# Reading a nanobody's grip on a Roadblock-domain protein

Target, a Roadblock/LAMTOR2 domain-containing protein from Candidatus Bathyarchaeota archaeon: MELDGARVSKAELELAGKRCLALMLELPNACILLLSEGRLALGTLAIAMPPGPLTPSSTCVLGQRHSTLVRMLAERLATLKGKIALVSLRAEGPEAEVGARAIALFKEILEEGGRS

Binder, the starting nanobody: QVQLQESGGGLVQAGGSLRLSCAASGHTFFTFRNGWFRQAPGKEREFVGAINWNGRRISYADSVKDRFTISRDNAKNTVYLEMNNLKPEDTAVYYCAAMLNPSGDYRDPRGYDYWGQGTQVTVSS

This is the structural model for those sequences.
């Protein structure tokens, strides 16, 4: 789906009995990725810059839950897309389990976005 | 930093079977696809097949379709190439590879970021 150079992608997975949803908005100058479990909603939000002399560069701008994971995903997205990336994660549970589901969902939406 | 190691190559009679393994280690979290390639003496490295990170999307070269099967076991970080009904023209060094960019062309060796050292498969008549 496209509008004035913007692209929207979506993915849905069931992982370990949880409904996992992703929505990605790709703009010419930024990429915004929402990762959620249950219902699509804003969670912990990080922003990352594409790689430069002092890379990686990221910060959490909202929330603290899973902030290291969300920063890592934002940095990876910025690297893959070559532009500013925002990543939101709304998920509950132990860090290792949340991490496994979030990375799987991240890969799924990026594989879908790469096709469109 | 992904390391790949192939195993399972060897000498086999035409019509026989072999199973190759590709063990991955290091930072495998961001691998989107794994590929199998082969290179016969005097020829360019050619695409054999590829499998995506969750195993749901698998593609093969026409020359091996219906004879070769790619699978993966993510618990073991291992990708397999099962080769059946082998022919002398399948003789080559077989390489496994890992792709970190989801937009890369899985048939093109230049899309793969990490490579194993290869394992020799020799099919005798």
């Amino acid at each position: 789906m496209e509008l004035d150079g913007a692209r929207v992608s979506k993915a849905e997975l069931e992982l370990a009995g949880k409904r996992c949803l992703a929505l990605m908005l790709e703009l010419p100058n930024a990429c915004i990725l929402l990762l959620s479990e249950g219902r699509l909603a804003l969670g912990t939000l990080a922003i990352a810059m594409p790689p430069g002399p002092l890379t990686p560069s990221s910060t959490c701008v909202l929330g603290q839950r899973h902030s290291t994971l969300v920063r890592m995903l934002a940095e990876r997205l910025a690297t893959l897309k070559g532009k500013i990336a925002l990543v939101s994660l709304r998920a509950e549970g132990p860090e290792a389990e949340v991490g496994a589901r979030a990375i799987a969902l991240f890969k799924e939406i990026l594989e879908e976005g790469g096709r469109s | 930093q992904v390391q790949l190691q192939e195993s399972g190559g060897g000498l086999v009679q035409a019509g026989g079977s072999l199973r190759l393994s590709c063990a991955a280690s290091g930072h495998t979290f961001f691998t989107f696809r794994n590929g199998w390639f082969r290179q016969a003496p005097g020829k360019e490295r050619e695409f054999v097949g590829a499998i995506n990170w969750n195993g749901r999307r698998i593609s093969y070269a026409d020359s091996v379709k219906d004879r070769f099967t790619i699978s993966r076991d993510n618990a073991k970080n291992t990708v397999y190439l099962e080769m059946n009904n082998l022919k002398p023209e399948d003789t080559a060094v077989y390489y496994c590879a890992a792709m970190l960019n989801p937009s890369g062309d899985y048939r093109d060796p230049r899309g793969y970021d990490y490579w194993g050292q290869g394992t020799q498969v020799t099919v005798s008549s």

Numbering runs sequentially along each chain, so the nanobody's numbers are not those of an antibody scheme.

## The site on the target

What does the nanobody sit on? Mostly helix. One stretch of the target supplies M72, L73, R76, L80 and K81; another runs from I103 to G114, with R115 in a loop just beyond. The surface is mixed: greasy patches around M72, L73, I103, F106 and L110, and charges of both signs, with K107 and R76 on one side of the ledger and E108, E111 and E112 on the other.

All three binder loops take part. In CDR1, F30 lies against M72, L73, R76 and F106, while F32 rests on K107 and L110; F29 and T31 each reach K107 through a backbone hydrogen bond. In CDR2, W53 covers A104, K107 and E108 and hydrogen-bonds to E111, as does N52, while R56 and R57 form salt bridges with E108 and E112. In CDR3, the backbone of L100 hydrogen-bonds to R76, and P102 sits against L80 and L110.

Nothing here comes from a bench: a model computes the structures and the outcomes alike, and no assay has checked them. Each mutant is compared with the template, the best design so far, which at first is the starting nanobody.

## CDR3 beside R76

Would L100->E/S103->D help or hurt the interaction with the target?

Prediction: hurt, and by a large margin. The template stays as it is. In that template, L100 meets R76 through its backbone only, and S103 has no steady partner on the target. The mutant's modelled pose is too uncertain to read, so the contacts cannot say why it falls. On paper an acid near R76 looks attractive, which makes the result worth remembering.

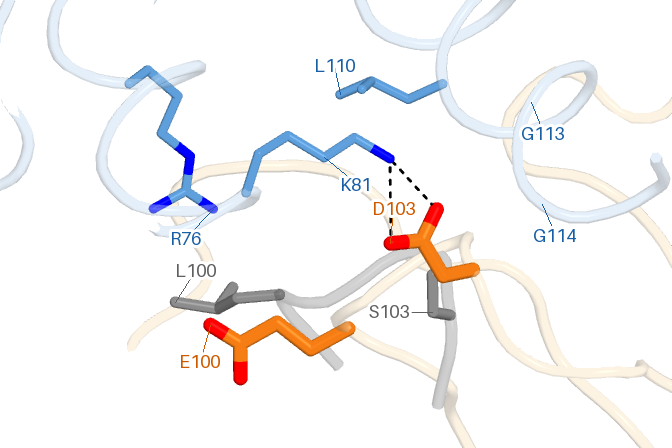
L100->E/S103->D near target residues R76, K81, L110, G113 and G114, with the old side chains in gray, the new ones in orange and the target's residues in blue. Throughout, dashed lines are the polar contacts of just the one model drawn; the text follows the consensus of the predictions, so the two can differ.

Please excuse the basic question, but what does L100->E, on its own, do to affinity for the target?

Prediction: reduces it. The drop is plain rather than large, and the template is kept. Again the starting point is a leucine whose backbone, not its side chain, bonds to R76, and again the mutant gives no pose to trust. Whether E100 ever reaches R76 here is unknown, so the loss goes unexplained.

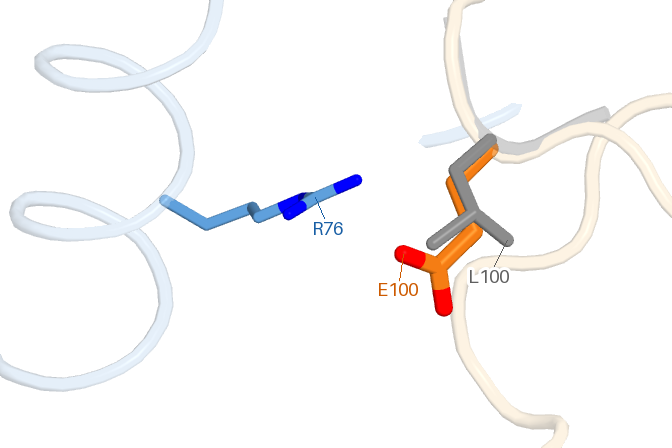
L100->E beside target residue R76.

## CDR1 over K107 and L110

Does F32->M bring about stronger binding than that of the template?

Prediction: no, binding weakens, and severely. The template does not change. F32 lays its ring on the target's K107 and L110. Methionine is also greasy and fairly large, but it is not aromatic, and the loss of the flat ring may be what matters. That is only an inference, since the mutant's pose is not reliable enough to show where M32 goes.

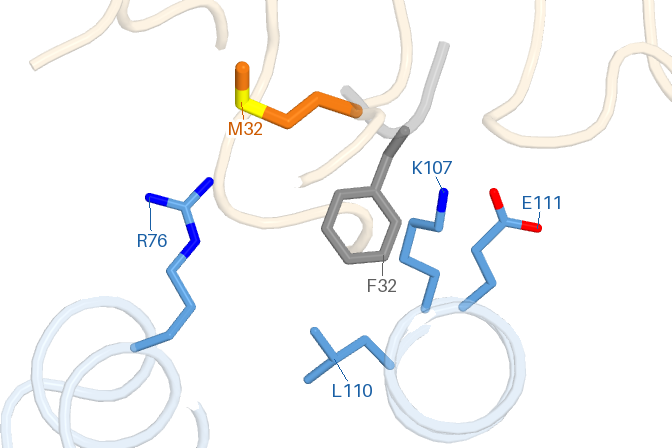
F32->M near target residues R76, K107, L110 and E111.

Does the T31->I/S103->D mutant still hold onto the target as well as before?

Prediction: no, it holds on far less well, and the template stands. T31 gives K107 a backbone hydrogen bond, a kind of contact that a new side chain need not remove; S103 touches nothing steadily. With no dependable pose for the mutant, neither mutation can be singled out for blame, and the contacts offer no reason.

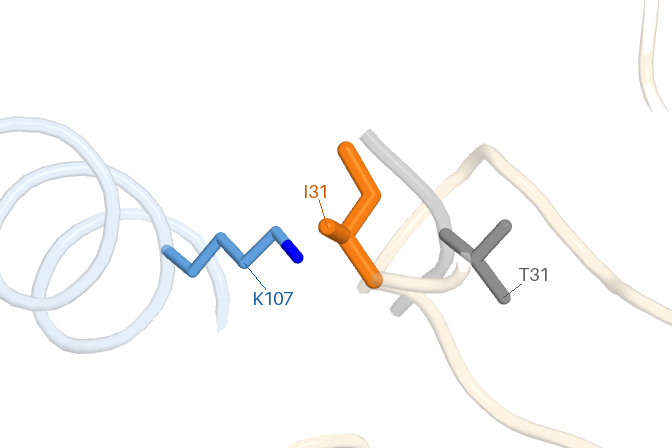
T31->I laid onto the earlier design's pose, with target residue K107.

Is binding better after F29->A, or not?

Prediction: better, yes, and this mutant becomes the new template. F29 reaches K107 through its backbone, and A29 keeps that bond, because the backbone is still there. The small methyl group now also rests on the target's I103, and the neighboring F30 gains contact with I103 too. The price is two backbone hydrogen bonds, T31 to K107 and L100 to R76. A likely reading is that removing a bulky ring lets this part of CDR1 settle more closely around I103.

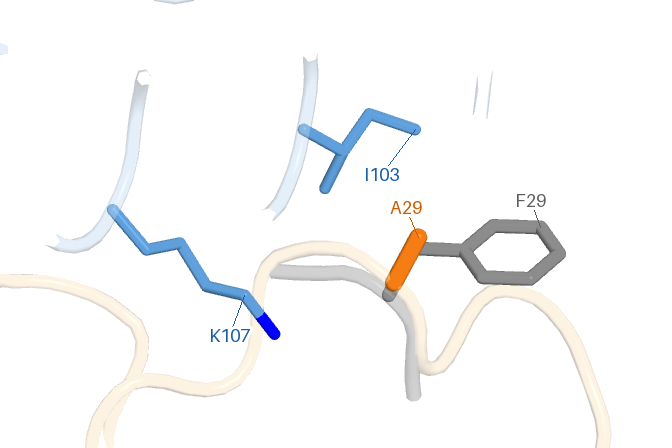
F29->A near target residues I103 and K107.

Would F30->Y help or hurt the interaction with the target?

Prediction: hurt. The template, with A29, carries on. Its F30 is buried among M72, L73, R76, I103 and F106. Y30 keeps L73, R76 and F106 but loses M72 and I103. Elsewhere the mutant gains a salt bridge from the binder's R57 to E111 and recovers the L100 backbone bond to R76, yet it still ranks lower. Tyrosine differs from phenylalanine by one hydroxyl, and that polar group probably suits such a greasy pocket poorly.

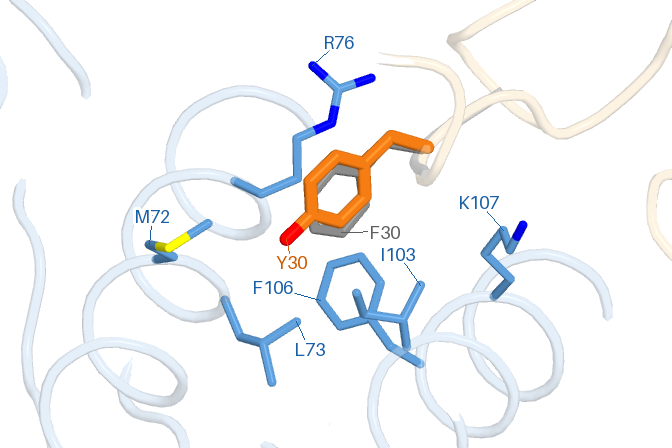
F30->Y among target residues M72, L73, R76, I103, F106 and K107.

## The edges of CDR2 and CDR3, and back to the center

Please excuse the basic question, but what does N54->I/N101->S do to affinity for the target?

Prediction: reduces it, so the template is retained. Both positions are marginal to begin with: N54 in CDR2 only grazes E108, and N101 in CDR3 only grazes L80. After the change neither has a steady contact. Yet the mutant picks up others: R57 with E111, the L100 backbone with R76, and S103 against G114. The contact picture does not account for the loss, and the two mutations are not separated here.

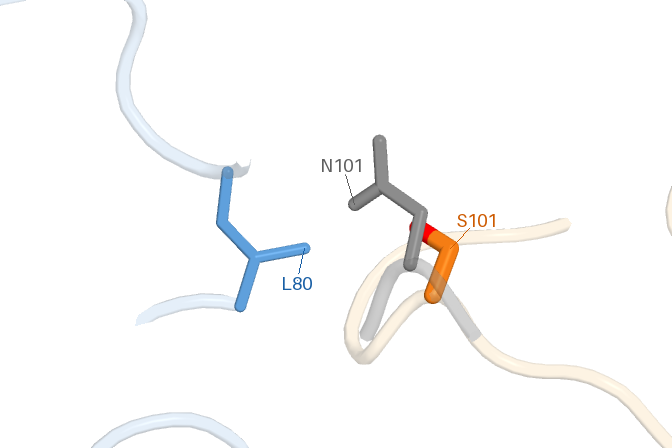
N101->S near target residue L80.

Does F32->H bring about stronger binding than that of the template?

Prediction: no, binding weakens greatly. The template remains. Its F32 now touches L80 as well as K107 and L110. Histidine is aromatic, so a ring alone is evidently not enough; it is also smaller and polar, which may fit badly against two leucines. The pose of H32 is too uncertain to test that idea.

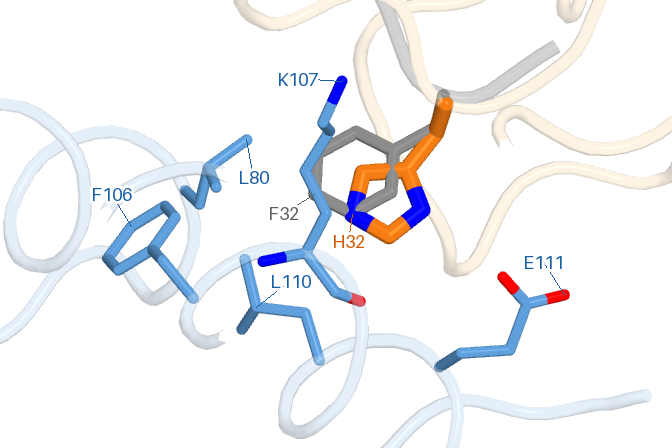
F32->H near target residues L80, F106, K107, L110 and E111.

Does the L100->E/S103->D mutant, now built on the template with A29, still hold onto the target as well as before?

Prediction: yes, and even better. It becomes the new template. This is the same pair that did so badly on the starting nanobody, so what has changed? The background has: A29 is in place. In the template, L100 makes only slight contact with R76 and L80. Now E100 forms a salt bridge with R76, negative to positive, a sensible explanation for the gain. D103 comes only marginally close to K81 and G114. The pair was made together, so the credit stays shared, although E100 has the clearer contact.

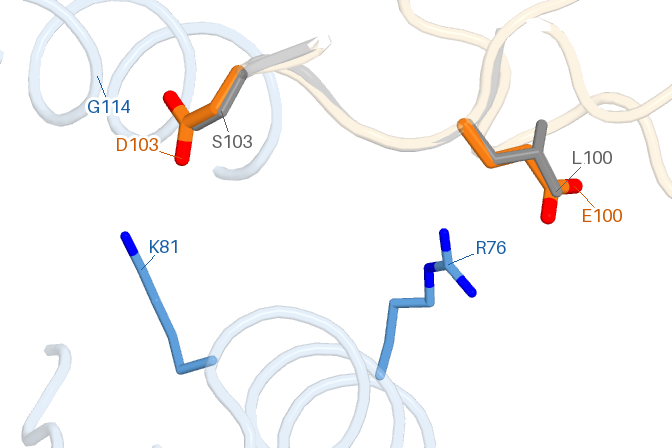
L100->E/S103->D near target residues R76, K81 and G114.

Is binding better after T31->I, or not?

Prediction: not better; essentially unchanged, and the template is kept. T31 skims K107, and I31 does the same. Swapping a small polar side chain for a greasy one probably matters little where the contact is so slight. Notice that T31->I was also present in a mutant that fell badly, but there it came with S103->D and on an older template, so the two results need not conflict.

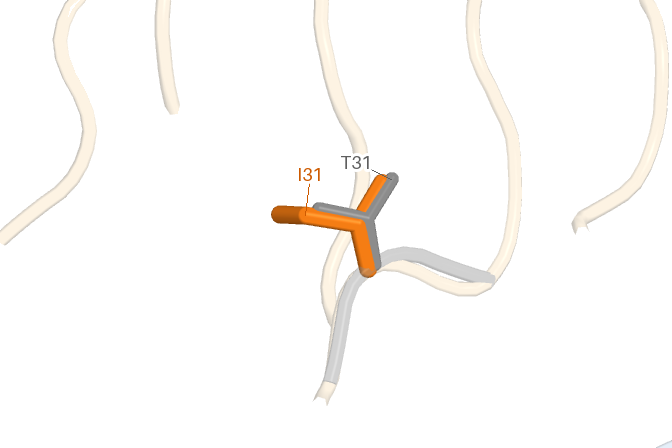
T31->I, with no target residue close enough to be drawn.

Would F32->S help or hurt the interaction with the target?

Prediction: hurt, badly. The template survives. F32 covers K107 and L110, while S32 merely grazes K107. The damage spreads: W53 loses its contact with E108 and its hydrogen bond to E111, and P102 moves off L80. New contacts appear, among them R57 with E111 and N101 against L80, but they do not rescue the mutant. Serine is small and polar, so it most likely leaves the greasy surface at L110 uncovered.

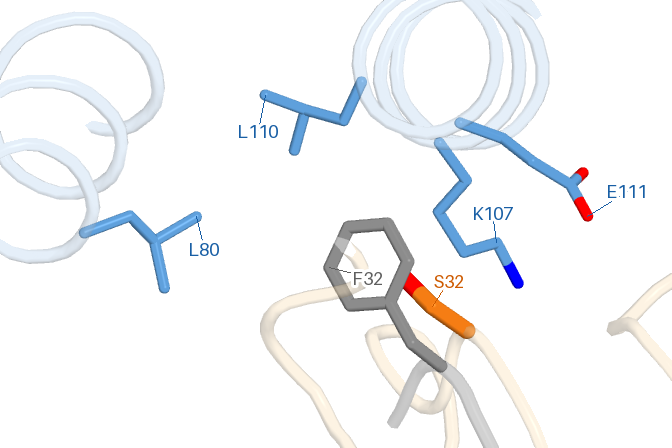
F32->S near target residues L80, K107, L110 and E111.

Please excuse the basic question, but what does F32->Y do to affinity for the target?

Prediction: reduces it, again by a large margin, and the template holds its place. This one should make us pause. Y32 still rests on K107 and L110, just as F32 does, and T31 even gains a backbone bond to K107. Against that, A29 loses I103 and N52 loses its packing on E111. The added hydroxyl may be unwelcome in a nonpolar spot, but the contacts alone do not explain so steep a fall.

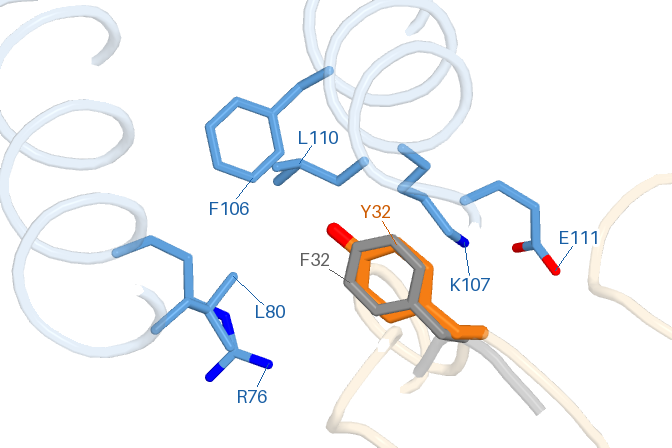
F32->Y near target residues R76, L80, F106, K107, L110 and E111.

Does N54->L bring about stronger binding than that of the template?

Prediction: no, binding weakens, and by a lot. The template is unchanged. N54 grazes E108, and L54 grazes it too, so the listed contacts do not explain the result. One can suspect that a greasy side chain gains nothing beside an acid, but that is a thin reason for a large drop.

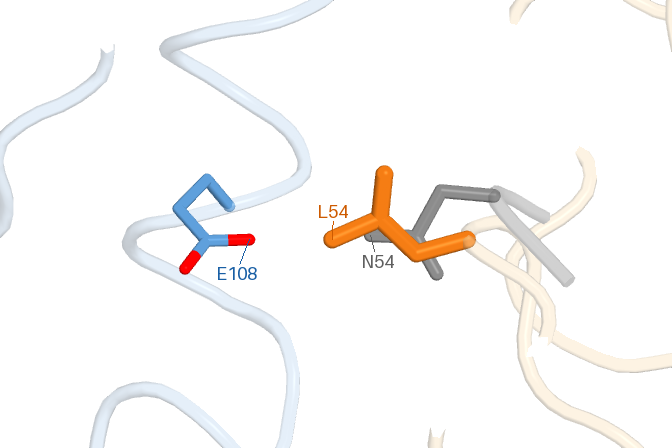
N54->L near target residue E108.

Does the P102->E mutant still hold onto the target as well as before?

Prediction: no, it holds on less well, and the template stays. P102 rests on L80 and L110. E102 keeps L110 and wins a salt bridge with K81, but gives up L80. F32 gains contact with L80 and E111, while N52 loses its packing on E111. So a new salt bridge is no guarantee of success. Perhaps a charged side chain costs too much where the surroundings include two leucines.

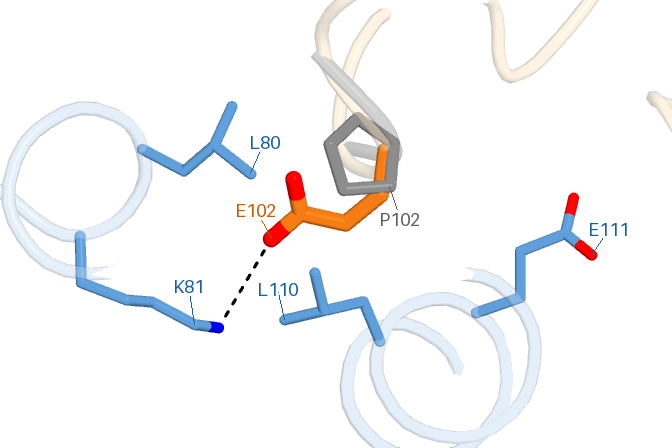
P102->E near target residues L80, K81, L110 and E111.

Is binding better after F32->E, or not?

Prediction: not. It's far worse, and the template is not replaced. F32 leans on K107 and L110. E32 stays against K107, an oppositely charged partner, but loses L110 and sits close to E111, which carries the same negative charge. R57 reaches E111 and N101 reaches L80, while P102 leaves L80. Repulsion from E111, along with the lost greasy contact, is the likely trouble.

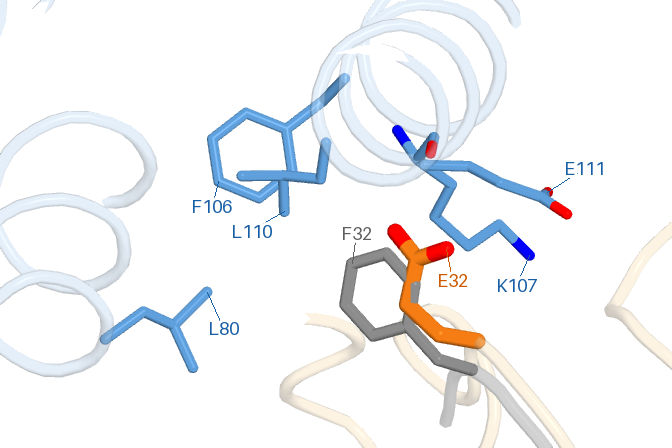
F32->E near target residues L80, F106, K107, L110 and E111.

The best design overall is therefore the template carrying F29->A/L100->E/S103->D. It is predicted to be far better than the starting nanobody, though its modelled interface earns only moderate confidence.

Final design: QVQLQESGGGLVQAGGSLRLSCAASGHTAFTFRNGWFRQAPGKEREFVGAINWNGRRISYADSVKDRFTISRDNAKNTVYLEMNNLKPEDTAVYYCAAMENPDGDYRDPRGYDYWGQGTQVTVSS

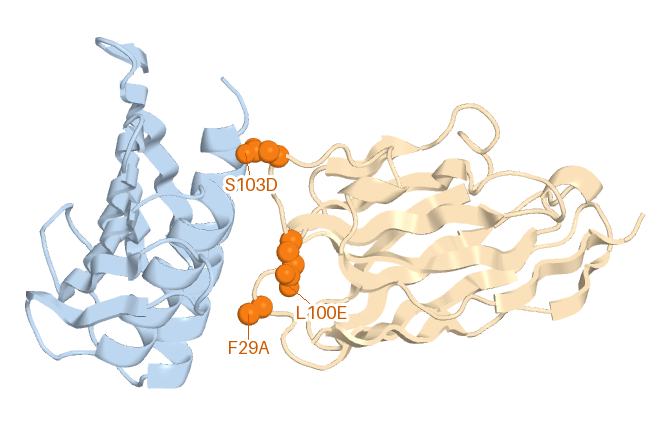
The whole final complex, with the target in pale blue, the binder in pale orange and the side chains that differ from the start as orange spheres.

## What this target wants from a binder

Which positions carry the interface? The predictions point first to F32. Methionine, histidine, serine, tyrosine and glutamate all fall far behind phenylalanine there, so the place over K107 and L110 favors a large aromatic side chain without a polar group. F30 looks similar, though on the evidence of tyrosine alone: keep it greasy among M72, L73, I103 and F106.

At position 29, small is favored over bulky, with alanine the only replacement tried. At position 100, an acid facing R76 is favored, but with two cautions: it did poorly on the starting nanobody, and its success came alongside S103->D. Position 102 favors proline against L80 and L110 over a glutamate, even one that finds K81. Position 31 tolerates isoleucine on the later template.

What should be avoided? Polar or charged replacements at F32, especially an acid near E111, and greasy replacements at N54: leucine does badly alone, and isoleucine does poorly in company with N101->S, though the contacts explain neither.

Some positions were never tested. W53, N52, R33 and R56 all meet the acids E108 or E111 in the final model, so keeping them is prudent rather than proven. R57 lies close to R115, a like charge, and remains an open question.